Scientist: A tyrosine on a loop of the target, a CBS domain-containing protein from Chloroflexota, meets both chains of our antibody Fv.

The target sequence is MKLELVKNWMTHDVITITPETTLPEAHKLMADYRIRRLPVVKNGHLVGIVTRGDIRGAEASDATSLSVWELNYLLSNLKIKEIMTHHPIVISQEANIDEAAQLMLENKISGLPVVDYHGELVGIITESDIFRIVVQAWREVSADNVM

The starting design is VH: EVQLVQSGPELKKPGASVKVSCKASGYTFTKYSLNWVRQAPGQGLEWMGWIRADTGEPTYADDFKGRFVFSLDTSVSTAYLQISSLKAEDTAVYYCERGGDAENWGQGTLVTVSS VL: DIQVTQSPSSLSASVGDRVTITCITSTDDYYVLNWYQQKPGKVPKLLISGATNLQPGVPSRFSGSGSGTDFTLTISSLQPEDVATYYCLQVDPDAYTFGQGTKVEIK

The two are predicted to dock like this:
């Protein structure tokens, strides 16, 4: 049974970065906006995704043998294209929410970039969006039962 | 309903210029890029480039850098293709096409360059 | 240097035949592959997006498959209305590239 379309619940104004964005810049954006993932775009097209875990993993792997100055220099120049997930799992804005939820469950991911048929990023949908739909639907059913 | 309506056919002499228009309706013009595609008579489709409607920034395919200029006027939801110094090999149908969740092509504009 | 090689350039088949058209791309980085149909005198029509996603209103006899650099459009049972030229399009963030086209005719 179809419930809702992705485009009705997705975030339209997505915070994004480019392949040339540095690791510290991406980390700061995640911290400032309290987000755990950033779509990577080039000319409006989705080219990758990076998570907070990806950034933390890259920071940890470089830390073991370097001076503080050498580490800061390397991290300041590390580009997101070098650590991002290429060919991320995506969804169409015309897909149903149950398809989005199933992709998140099957692939153990908490958010999906939403693309059009030219691969341009048009939004993002997350587990929080799925939970809001479920909570809203549950409240509507409970209200009808009381009435 | 999304529509892309292009200007009518053009007959030009070599060396002249032409400006093809593509008027969009039925959606928020600045949300989607517009592509330009050429098809010479009896030939295949060639992607010429796109213009980002939110920034006005064009991207051109290598073979279309130079004499071909994309522009737009957001106040009337219209994109333009201008071709300068027309040559006989520019004779073709020129399409505009919108990206997004639903495919839409303009009807095509035939440009004929003949002495 | 993105290249898209589409084959065959033309084919002729009988009604009911299975028809296969292939596209081979020179790179698999950052792209989407679409299939288009263009009937004589008409604008192109998107059949399949993202290699496998059949568009609304397209008959189920059309299907797409493939990943990486090798992609296939299949018509499981060719019909007279399928006479057209078919194009693949590689959608790359820097440039889009059409295949050369495959003209499909009925014997």
């Amino acid at each position: 049974m179809k419930l809702e379309l992705v485009k009705n619940w997705m975030t339209h104004d997505v915070i994004t970065i480019t392949p040339e964005t540095t690791l510290p810049e991406a980390h700061k954006l995640m911290a400032d906006y309290r987000i755990r993932r950033l779509p990577v775009v080039k000319n409006g097209h989705l080219v990758g995704i990076v998570t907070r875990g990806d950034i933390r993993g890259a920071e940890a792997s470089d830390a073991t043998s370097l001076s503080v100055w050498e580490l800061n220099y390397l991290l300041s120049n590390l580009k997101i294209k070098e650590i991002m997930t290429h060919h991320p799992i995506v969804i169409s804005q015309e897909a149903n929410i149950d398809e989005a939820a199933q992709l998140m469950l099957e692939n153990k991911i908490s958010g999906l970039p939403v693309v059009d048929y030219h691969g341009e990023l048009v939004g993002i949908i997350t587990e929080s969006d799925i939970f809001r739909i479920v909570v809203q639907a549950w409240r509507e059913v409970s209200a009808d039962n009381v009435m | 309903e999304v529509q892309l309506v292009q200007s009518g056919p053009e007959l030009k002499k070599p060396g002249a210029s032409v400006k093809v228009s593509c008027k969009a309706s039925g959606y928020t013009f600045t949300k989607y890029s517009l592509n330009w595609v050429r098809q010479a008579p009896g030939q295949g489709l060639e992607w010429m480039g796109w213009i980002r409607a939110d920034t006005g920034e064009p991207t051109y395919a290598d073979d279309f850098k130079g004499r071909f200029v994309f522009s737009l006027d957001t106040s009337v939801s219209t994109a333009y293709l201008q071709i300068s110094s027309l040559k006989a090999e520019d004779t073709a149908v020129y399409y505009c096409e919108r990206g997004g969740d639903a495919e839409n092509w303009g009807q095509g504009t035939l440009v004929t360059v003949s002495s | 240097d993105i290249q898209v090689t589409q084959s065959p350039s033309s084919l002729s088949a009988s009604v009911g035949d299975r028809v296969t058209i292939t596209c081979i791309t020179s790179t698999d980085d950052y792209y989407v592959l679409n299939w288009y149909q263009q009937k004589p005198g008409k604008v192109p029509k998107l059949l399949i997006s993202g290699a496998t996603n059949l568009q609304p209103g397209v008959p189920s006899r059309f299907s797409g498959s493939g990943s990486g650099t090798d992609f296939t459009l299949t018509i499981s049972s060719l019909q007279p209305e399928d006479v057209a030229t078919y194009y693949c399009l590689q959608v790359d963030p820097d440039a889009y590239t059409f295949g050369q086209g495959t003209k499909v005719e009925i014997k």

What surrounds that tyrosine?

Colleague: Every structure and outcome here is computed, not measured. Numbered sequentially along each chain, it is target Tyr117, which hydrogen-bonds with heavy Glu97 and light Asn34. Nearby, light CDR3 covers target His118 and the stretch from Lys42 to Val47. Residues marked heavy or light are the antibody's.

Scientist: The opening round changes heavy arginine 52 to proline, heavy asparagine 104 to glutamine, light aspartate 28 to leucine and light aspartate 94 to phenylalanine. What happens?

Colleague: Light Asp94 forms a salt bridge with target Lys42, while the others only graze the target. The set is predicted to impair binding, and no reliable pose emerges. Losing the charge pair may contribute, but that edit isn't isolated.

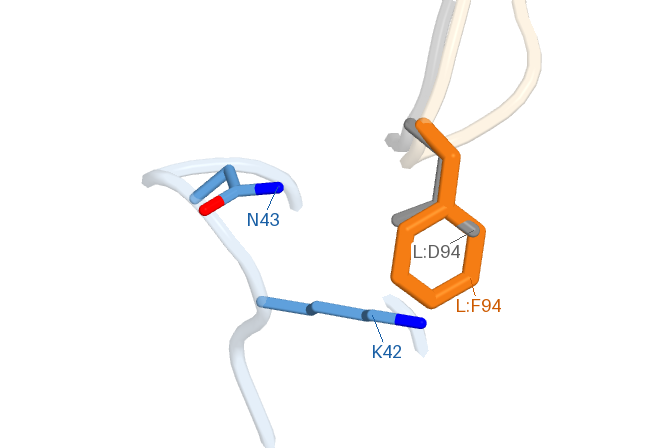
Light aspartate 94 to phenylalanine is overlaid on the parent's pose, with the old side chain gray, the new orange, and target Lys42 and Asn43 blue. Only one of the repeated predictions is pictured each time, with dashes for its possible hydrogen bonds; some don't hold up in repeat predictions, and the text doesn't count them.

Scientist: What about light proline 93 to alanine?

Colleague: The proline rests against target Lys42, His45 and Val47, and its backbone hydrogen-bonds to Asn43. Predicted affinity falls. The placement becomes uncertain, perhaps because this loop benefits from proline's rigidity in its present surroundings.

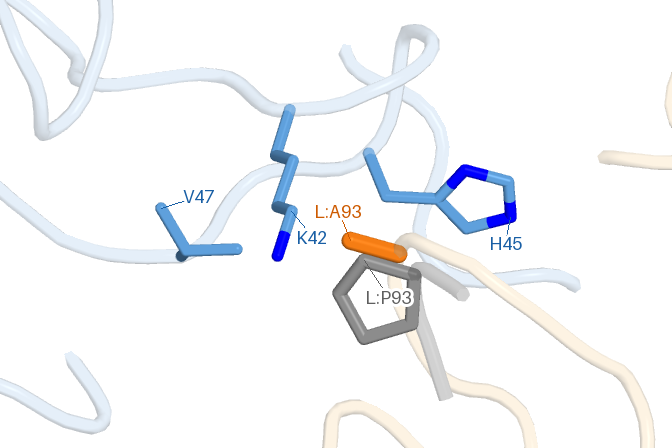
Light proline 93 to alanine is overlaid near target Lys42, His45 and Val47.

Scientist: And light asparagine 53 to arginine?

Colleague: That CDR2 asparagine has no lasting target contact. The edit is predicted to improve binding, so this design becomes the parent for further edits. Arginine lies against target Ser92 and forms a salt bridge with Glu99, and heavy Trp47 gains contact with target His118. A long, positive side chain probably reaches an acid that asparagine cannot.

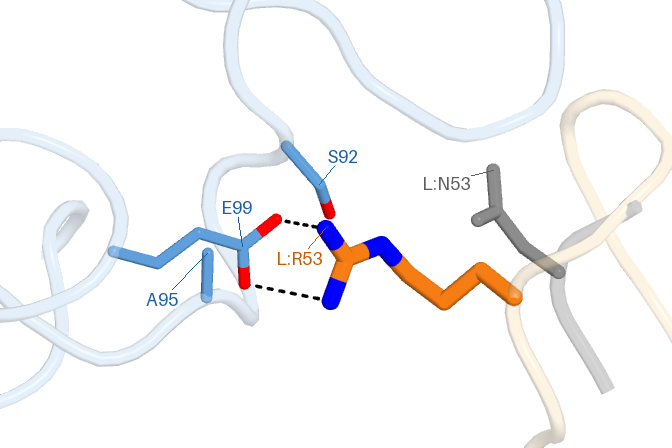
Light asparagine 53 to arginine appears with target Ser92, Ala95 and Glu99.

Scientist: Next come heavy threonine 59 to glutamine, heavy glycine 100 to leucine, light tyrosine 31 to methionine and light tyrosine 96 to glycine.

Colleague: Both heavy residues touch the target lightly. Light Tyr31 leans on target Val47 and His87, while light Tyr96 contacts target His118 and hydrogen-bonds to His45. Predicted affinity falls sharply, with no dependable pose. Removing the aromatic rings could leave gaps, and leucine could crowd the glycine's spot, but their effects can't be separated.

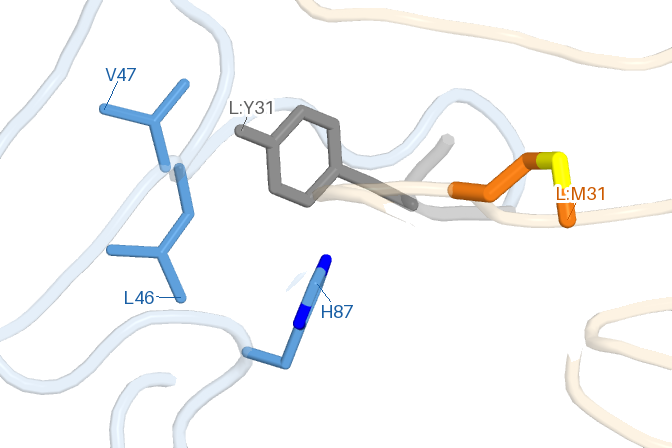
Light tyrosine 31 to methionine is overlaid beside target Leu46, Val47 and His87.

Scientist: How does light aspartate 29 to asparagine fare?

Colleague: The aspartate just brushes target His87. The edit is predicted to be very harmful, leaving no trustworthy placement. So faint a contact doesn't explain that, though the aspartate might help shape light CDR1.

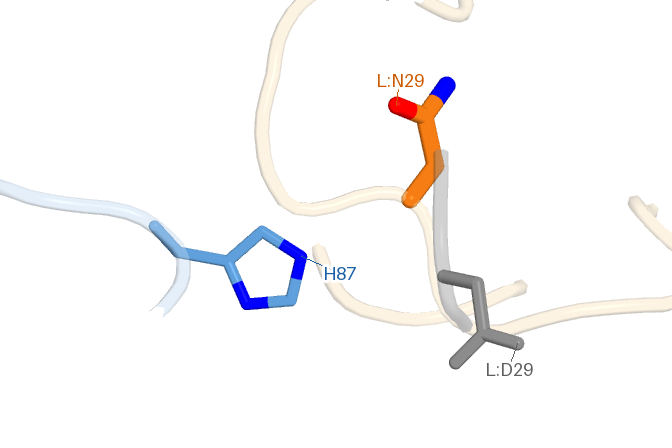
Light aspartate 29 to asparagine is overlaid next to target His87.

Scientist: What of light valine 32 to phenylalanine?

Colleague: Valine scarcely reaches target Tyr117 and Gly119. Predicted affinity rises, and the edit is kept. The ring spreads across target Val90, Val115, Tyr117 and Gly119, apparently covering a hydrophobic patch that valine is too small to fill.

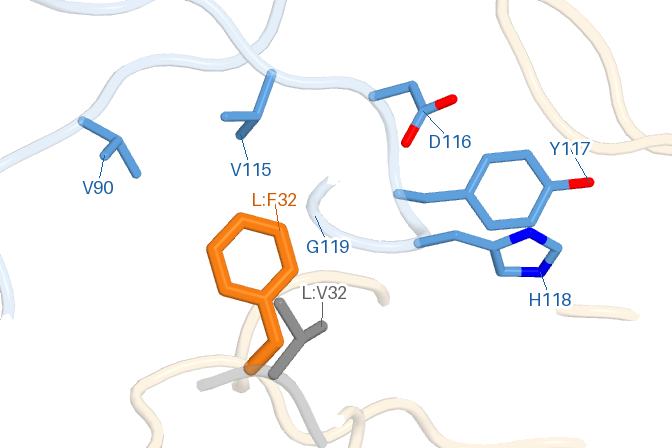
Light valine 32 to phenylalanine is shown with target Val90, Val115, Tyr117 and Gly119.

Scientist: Now take heavy glycine 99 to serine, light aspartate 29 to glutamate, light asparagine 34 to aspartate and light arginine 53 to serine.

Colleague: Heavy Gly99 skims target Tyr117 and His118, and light Asp29 now rests on target His87. Light Asn34 bonds to target Tyr117's backbone, and light Arg53 pairs with target Glu99. The variant is far inferior by the score and has no convincing pose. Serine cannot keep the salt bridge, and burying a charge at light 34 may be costly, though any of the edits could contribute.

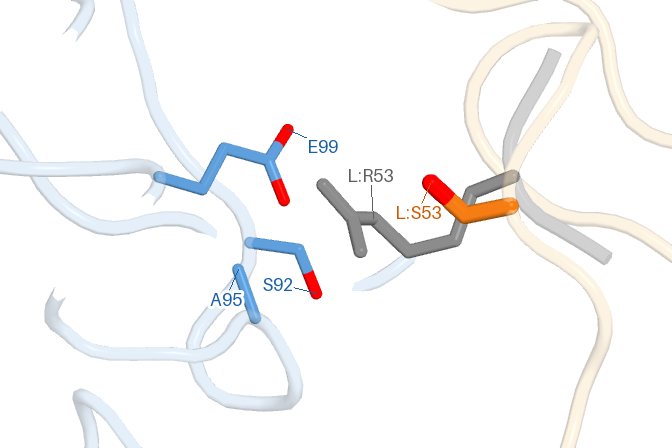
Light arginine 53 to serine is drawn with target Ser92, Ala95 and Glu99.

Scientist: And light asparagine 34 to glutamine alone?

Colleague: Here the asparagine again bonds to the main chain of target Tyr117. The edit is predicted to impair binding severely, and the pose is unresolved. Glutamine has the same amide on a longer arm, which suggests that exact reach matters.

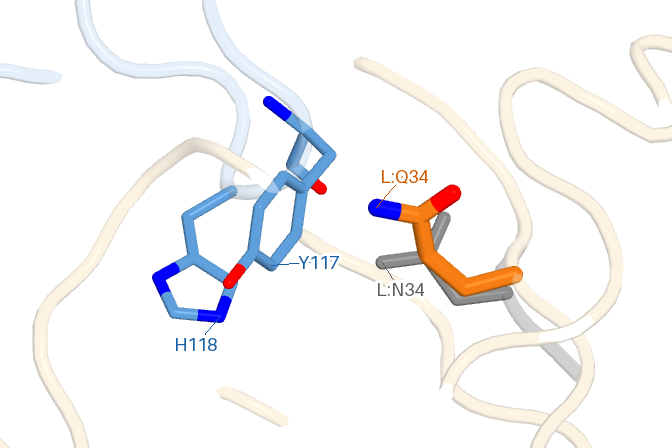
Light asparagine 34 to glutamine is overlaid by target Tyr117 and His118.

Scientist: Another round combines heavy threonine 59 to leucine, light aspartate 29 to tyrosine, light phenylalanine 32 to tyrosine and light serine 49 to histidine.

Colleague: Heavy Thr59 grazes target Asn43, and light Ser49 grazes target Tyr117. Light Asp29 meets target His87, and light Phe32 covers the hydrophobic patch. The combination is predicted to be harmless but no better, so the parent stays.

Light Tyr29, Tyr32 and His49 hydrogen-bond to target His87, Asp116 and Ser92 respectively, and heavy Arg52 engages target Asn43 and Glu120. However, light 32 loses target Val90, and heavy Trp47 loses target His118. The new polar bonds may merely offset lost packing and the cost of shedding water.

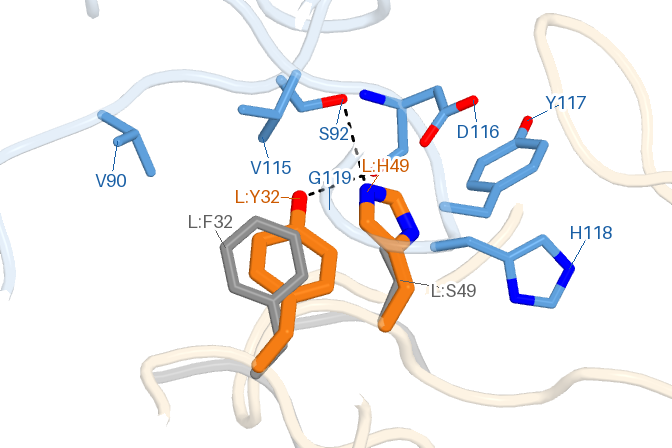
Light phenylalanine 32 to tyrosine and serine 49 to histidine appear with target Val90, Ser92, Asp116 and Tyr117.

Scientist: What about heavy serine 33 to proline with light tyrosine 31 to leucine?

Colleague: The serine hydrogen-bonds to target Glu120. The tyrosine now bonds to target Leu46's backbone and touches Val90. Together the edits are predicted to be harmful. Proline still meets target Glu120 and leucine meets target Leu46, but both hydrogen bonds vanish with the hydroxyls, a plausible cause.

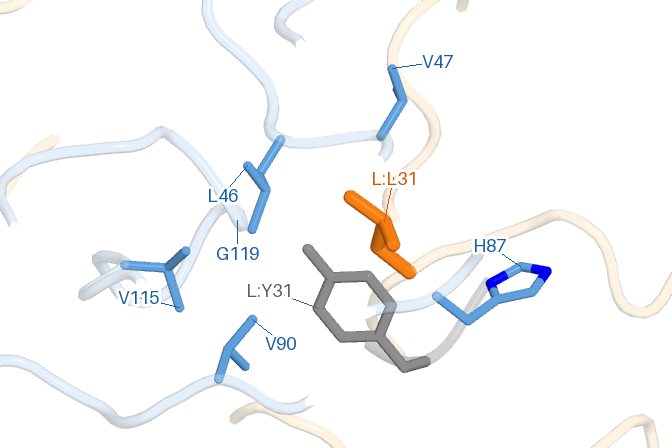
Light tyrosine 31 to leucine is shown among target Leu46, Val47, His87 and Val90.

Scientist: Then we have heavy aspartate 101 to glutamate, light aspartate 29 to proline, light tyrosine 31 to aspartate and light proline 93 to alanine.

Colleague: Heavy Asp101 sits at the edge of target Gln93 and Glu94. The light residues contact target His87, Leu46 and His45 respectively, among others. Predicted affinity falls steeply, without a credible pose. Light CDR1 may be distorted, but no single edit can be blamed.

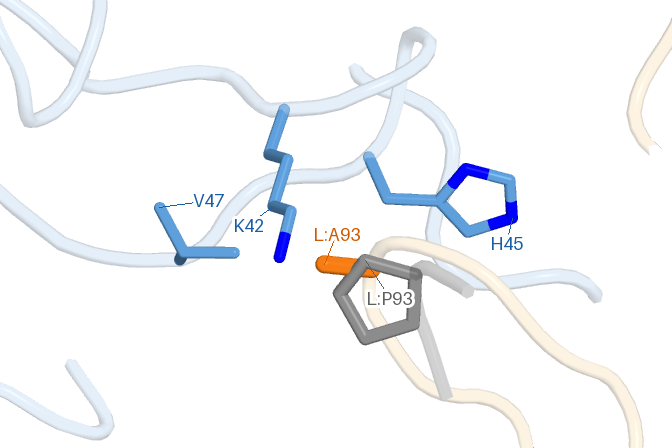
This variant's light proline 93 to alanine is overlaid near target Lys42, His45 and Val47.

Scientist: How about light valine 91 to threonine with light proline 93 to alanine?

Colleague: Valine lies against target His118, and proline against target Lys42, His45 and Val47. The pair is predicted to be helpful, and both carry forward. Threonine keeps its packing and adds a hydrogen bond to target His118's backbone. Alanine loses target Val47 but retains the other contacts, while heavy Arg52 gains a salt bridge with target Glu120. Since the alanine alone is unfavorable in an earlier parent, threonine's hydroxyl is the likelier benefit, although it is never tested separately.

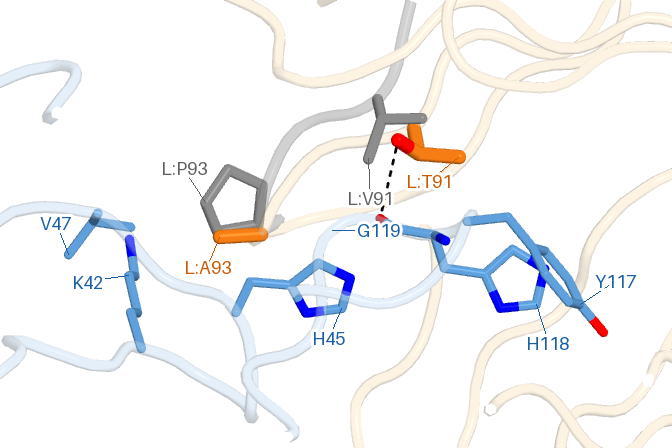
Light valine 91 to threonine and proline 93 to alanine appear with target Lys42, His45, Val47 and His118.

Scientist: Consider heavy proline 58 to threonine, heavy glutamate 103 to aspartate, light tyrosine 30 to phenylalanine and light aspartate 92 to asparagine.

Colleague: In this parent, heavy Pro58 and light Tyr30 lack stable target contacts. Heavy Glu103 rests on target Tyr117, and light Asp92 brushes target His45. The result is superior by the score and becomes the parent.

Light Phe30 nestles against target Leu46, His87 and Pro88, while the other new residues touch little or nothing. Heavy Glu97 gains a hydrogen bond to target His118, and heavy Arg52 replaces heavy Trp50 in bonding to target Asn43's backbone. A ring without a hydroxyl may suit that largely nonpolar surface, but the credit belongs to the whole set.

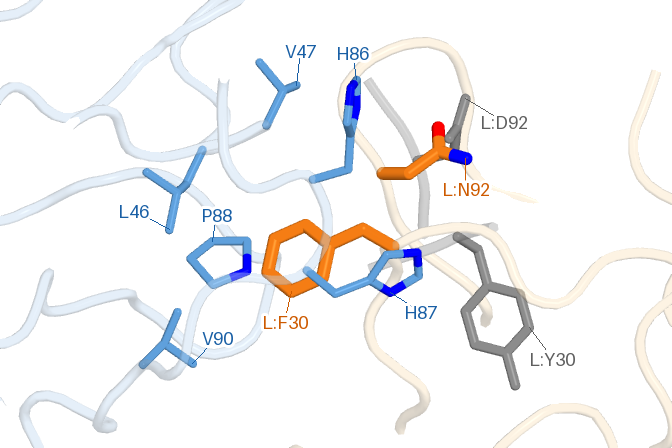
Light tyrosine 30 to phenylalanine and aspartate 92 to asparagine appear with target Leu46, His87 and Pro88, the old binder overlaid on the new pose.

Scientist: What does heavy glutamate 57 to lysine do?

Colleague: This CDR2 glutamate makes no consistent target contact. Reversing its charge is predicted to impair binding greatly, and no pose is well supported. The contacts offer no explanation.

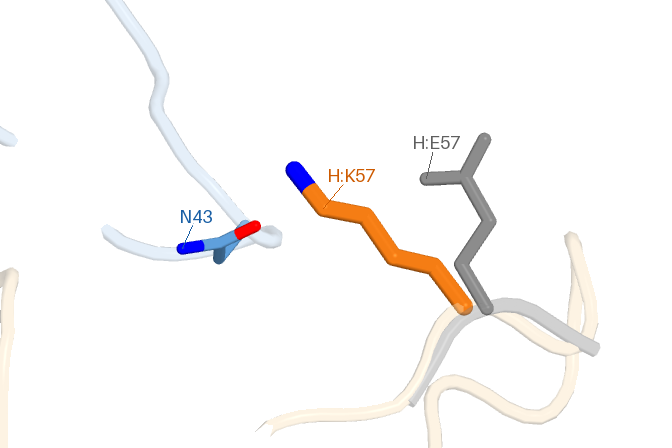
Heavy glutamate 57 to lysine is overlaid near target Asn43.

Scientist: And heavy aspartate 101 to tyrosine with light aspartate 29 to asparagine?

Colleague: Heavy Asp101 pairs with target Lys7 and touches Gln93, close to the like-charged Glu94. Light Asp29 grazes target His87. Predicted affinity falls a long way. The antibody docks differently, with heavy Tyr101 on target Lys42, His45 and Val47, and light Asn29 without a steady partner. Losing the salt bridge may matter, but the light edit is already very unfavorable alone in an earlier parent.

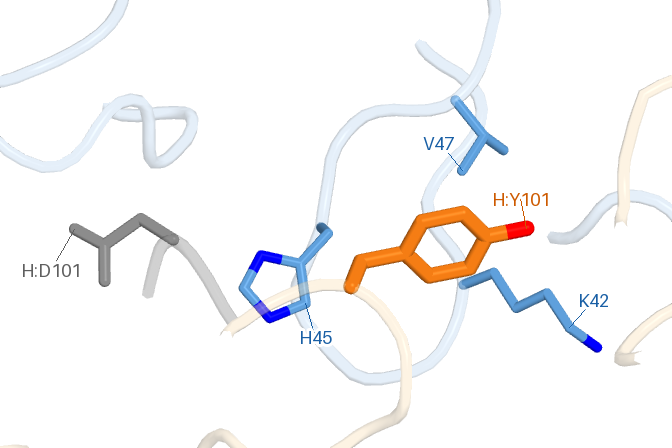
Heavy aspartate 101 to tyrosine appears with target Lys42, His45 and Val47, the old binder overlaid on the new pose.

Scientist: What about heavy aspartate 54 to lysine?

Colleague: The aspartate, also in CDR2, has no regular partner on the target. This edit is predicted to be very harmful. Lysine finds no partner either, so any cause is presumably indirect, such as loop shape or longer-range electrostatics.

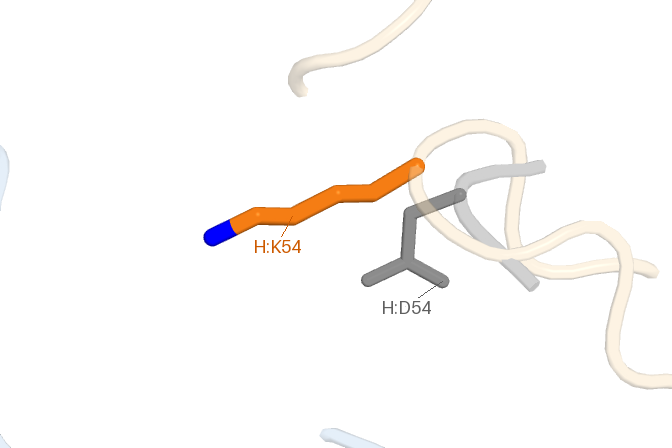
Heavy aspartate 54 to lysine is shown with no target residue near enough to draw.

Scientist: Which design comes out best overall?

Colleague: The one carrying heavy Thr58 and Asp103 with light Phe30, Phe32, Arg53, Thr91, Asn92 and Ala93. It is far superior to the start by the score, and its interface is confidently predicted.

Its sequence is VH: EVQLVQSGPELKKPGASVKVSCKASGYTFTKYSLNWVRQAPGQGLEWMGWIRADTGETTYADDFKGRFVFSLDTSVSTAYLQISSLKAEDTAVYYCERGGDADNWGQGTLVTVSS VL: DIQVTQSPSSLSASVGDRVTITCITSTDDFYFLNWYQQKPGKVPKLLISGATRLQPGVPSRFSGSGSGTDFTLTISSLQPEDVATYYCLQTNADAYTFGQGTKVEIK

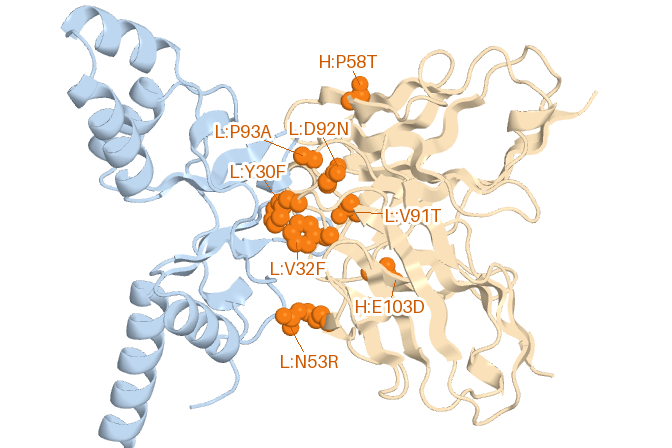
The whole final complex shows the target in pale blue, the binder in pale orange, and side chains that differ from the start as orange spheres.

Scientist: So what does this target want from a binder?

Colleague: The predictions favor closely fitted polar groups around target Tyr117 and His118, supplied by heavy Glu97, the heavy CDR3 backbone, and light Asn34 and Thr91. They favor nonpolar rings alongside: light Phe32 on target Val90 and Val115, and probably light Phe30 on target Leu46 and Pro88.

At the edges, the preferred design pairs light Arg53 with target Glu99, light Asp94 with target Lys42, and heavy Asp101 with target Lys7. It also keeps the hydroxyl of heavy Ser33 and the tyrosines at light 31 and 96, though those are only tested in groups.

The predictions argue against lengthening light Asn34, putting asparagine at light 29, or replacing heavy Asp54 or Glu57 with lysine. Even acids that hardly meet the target can matter to predicted binding.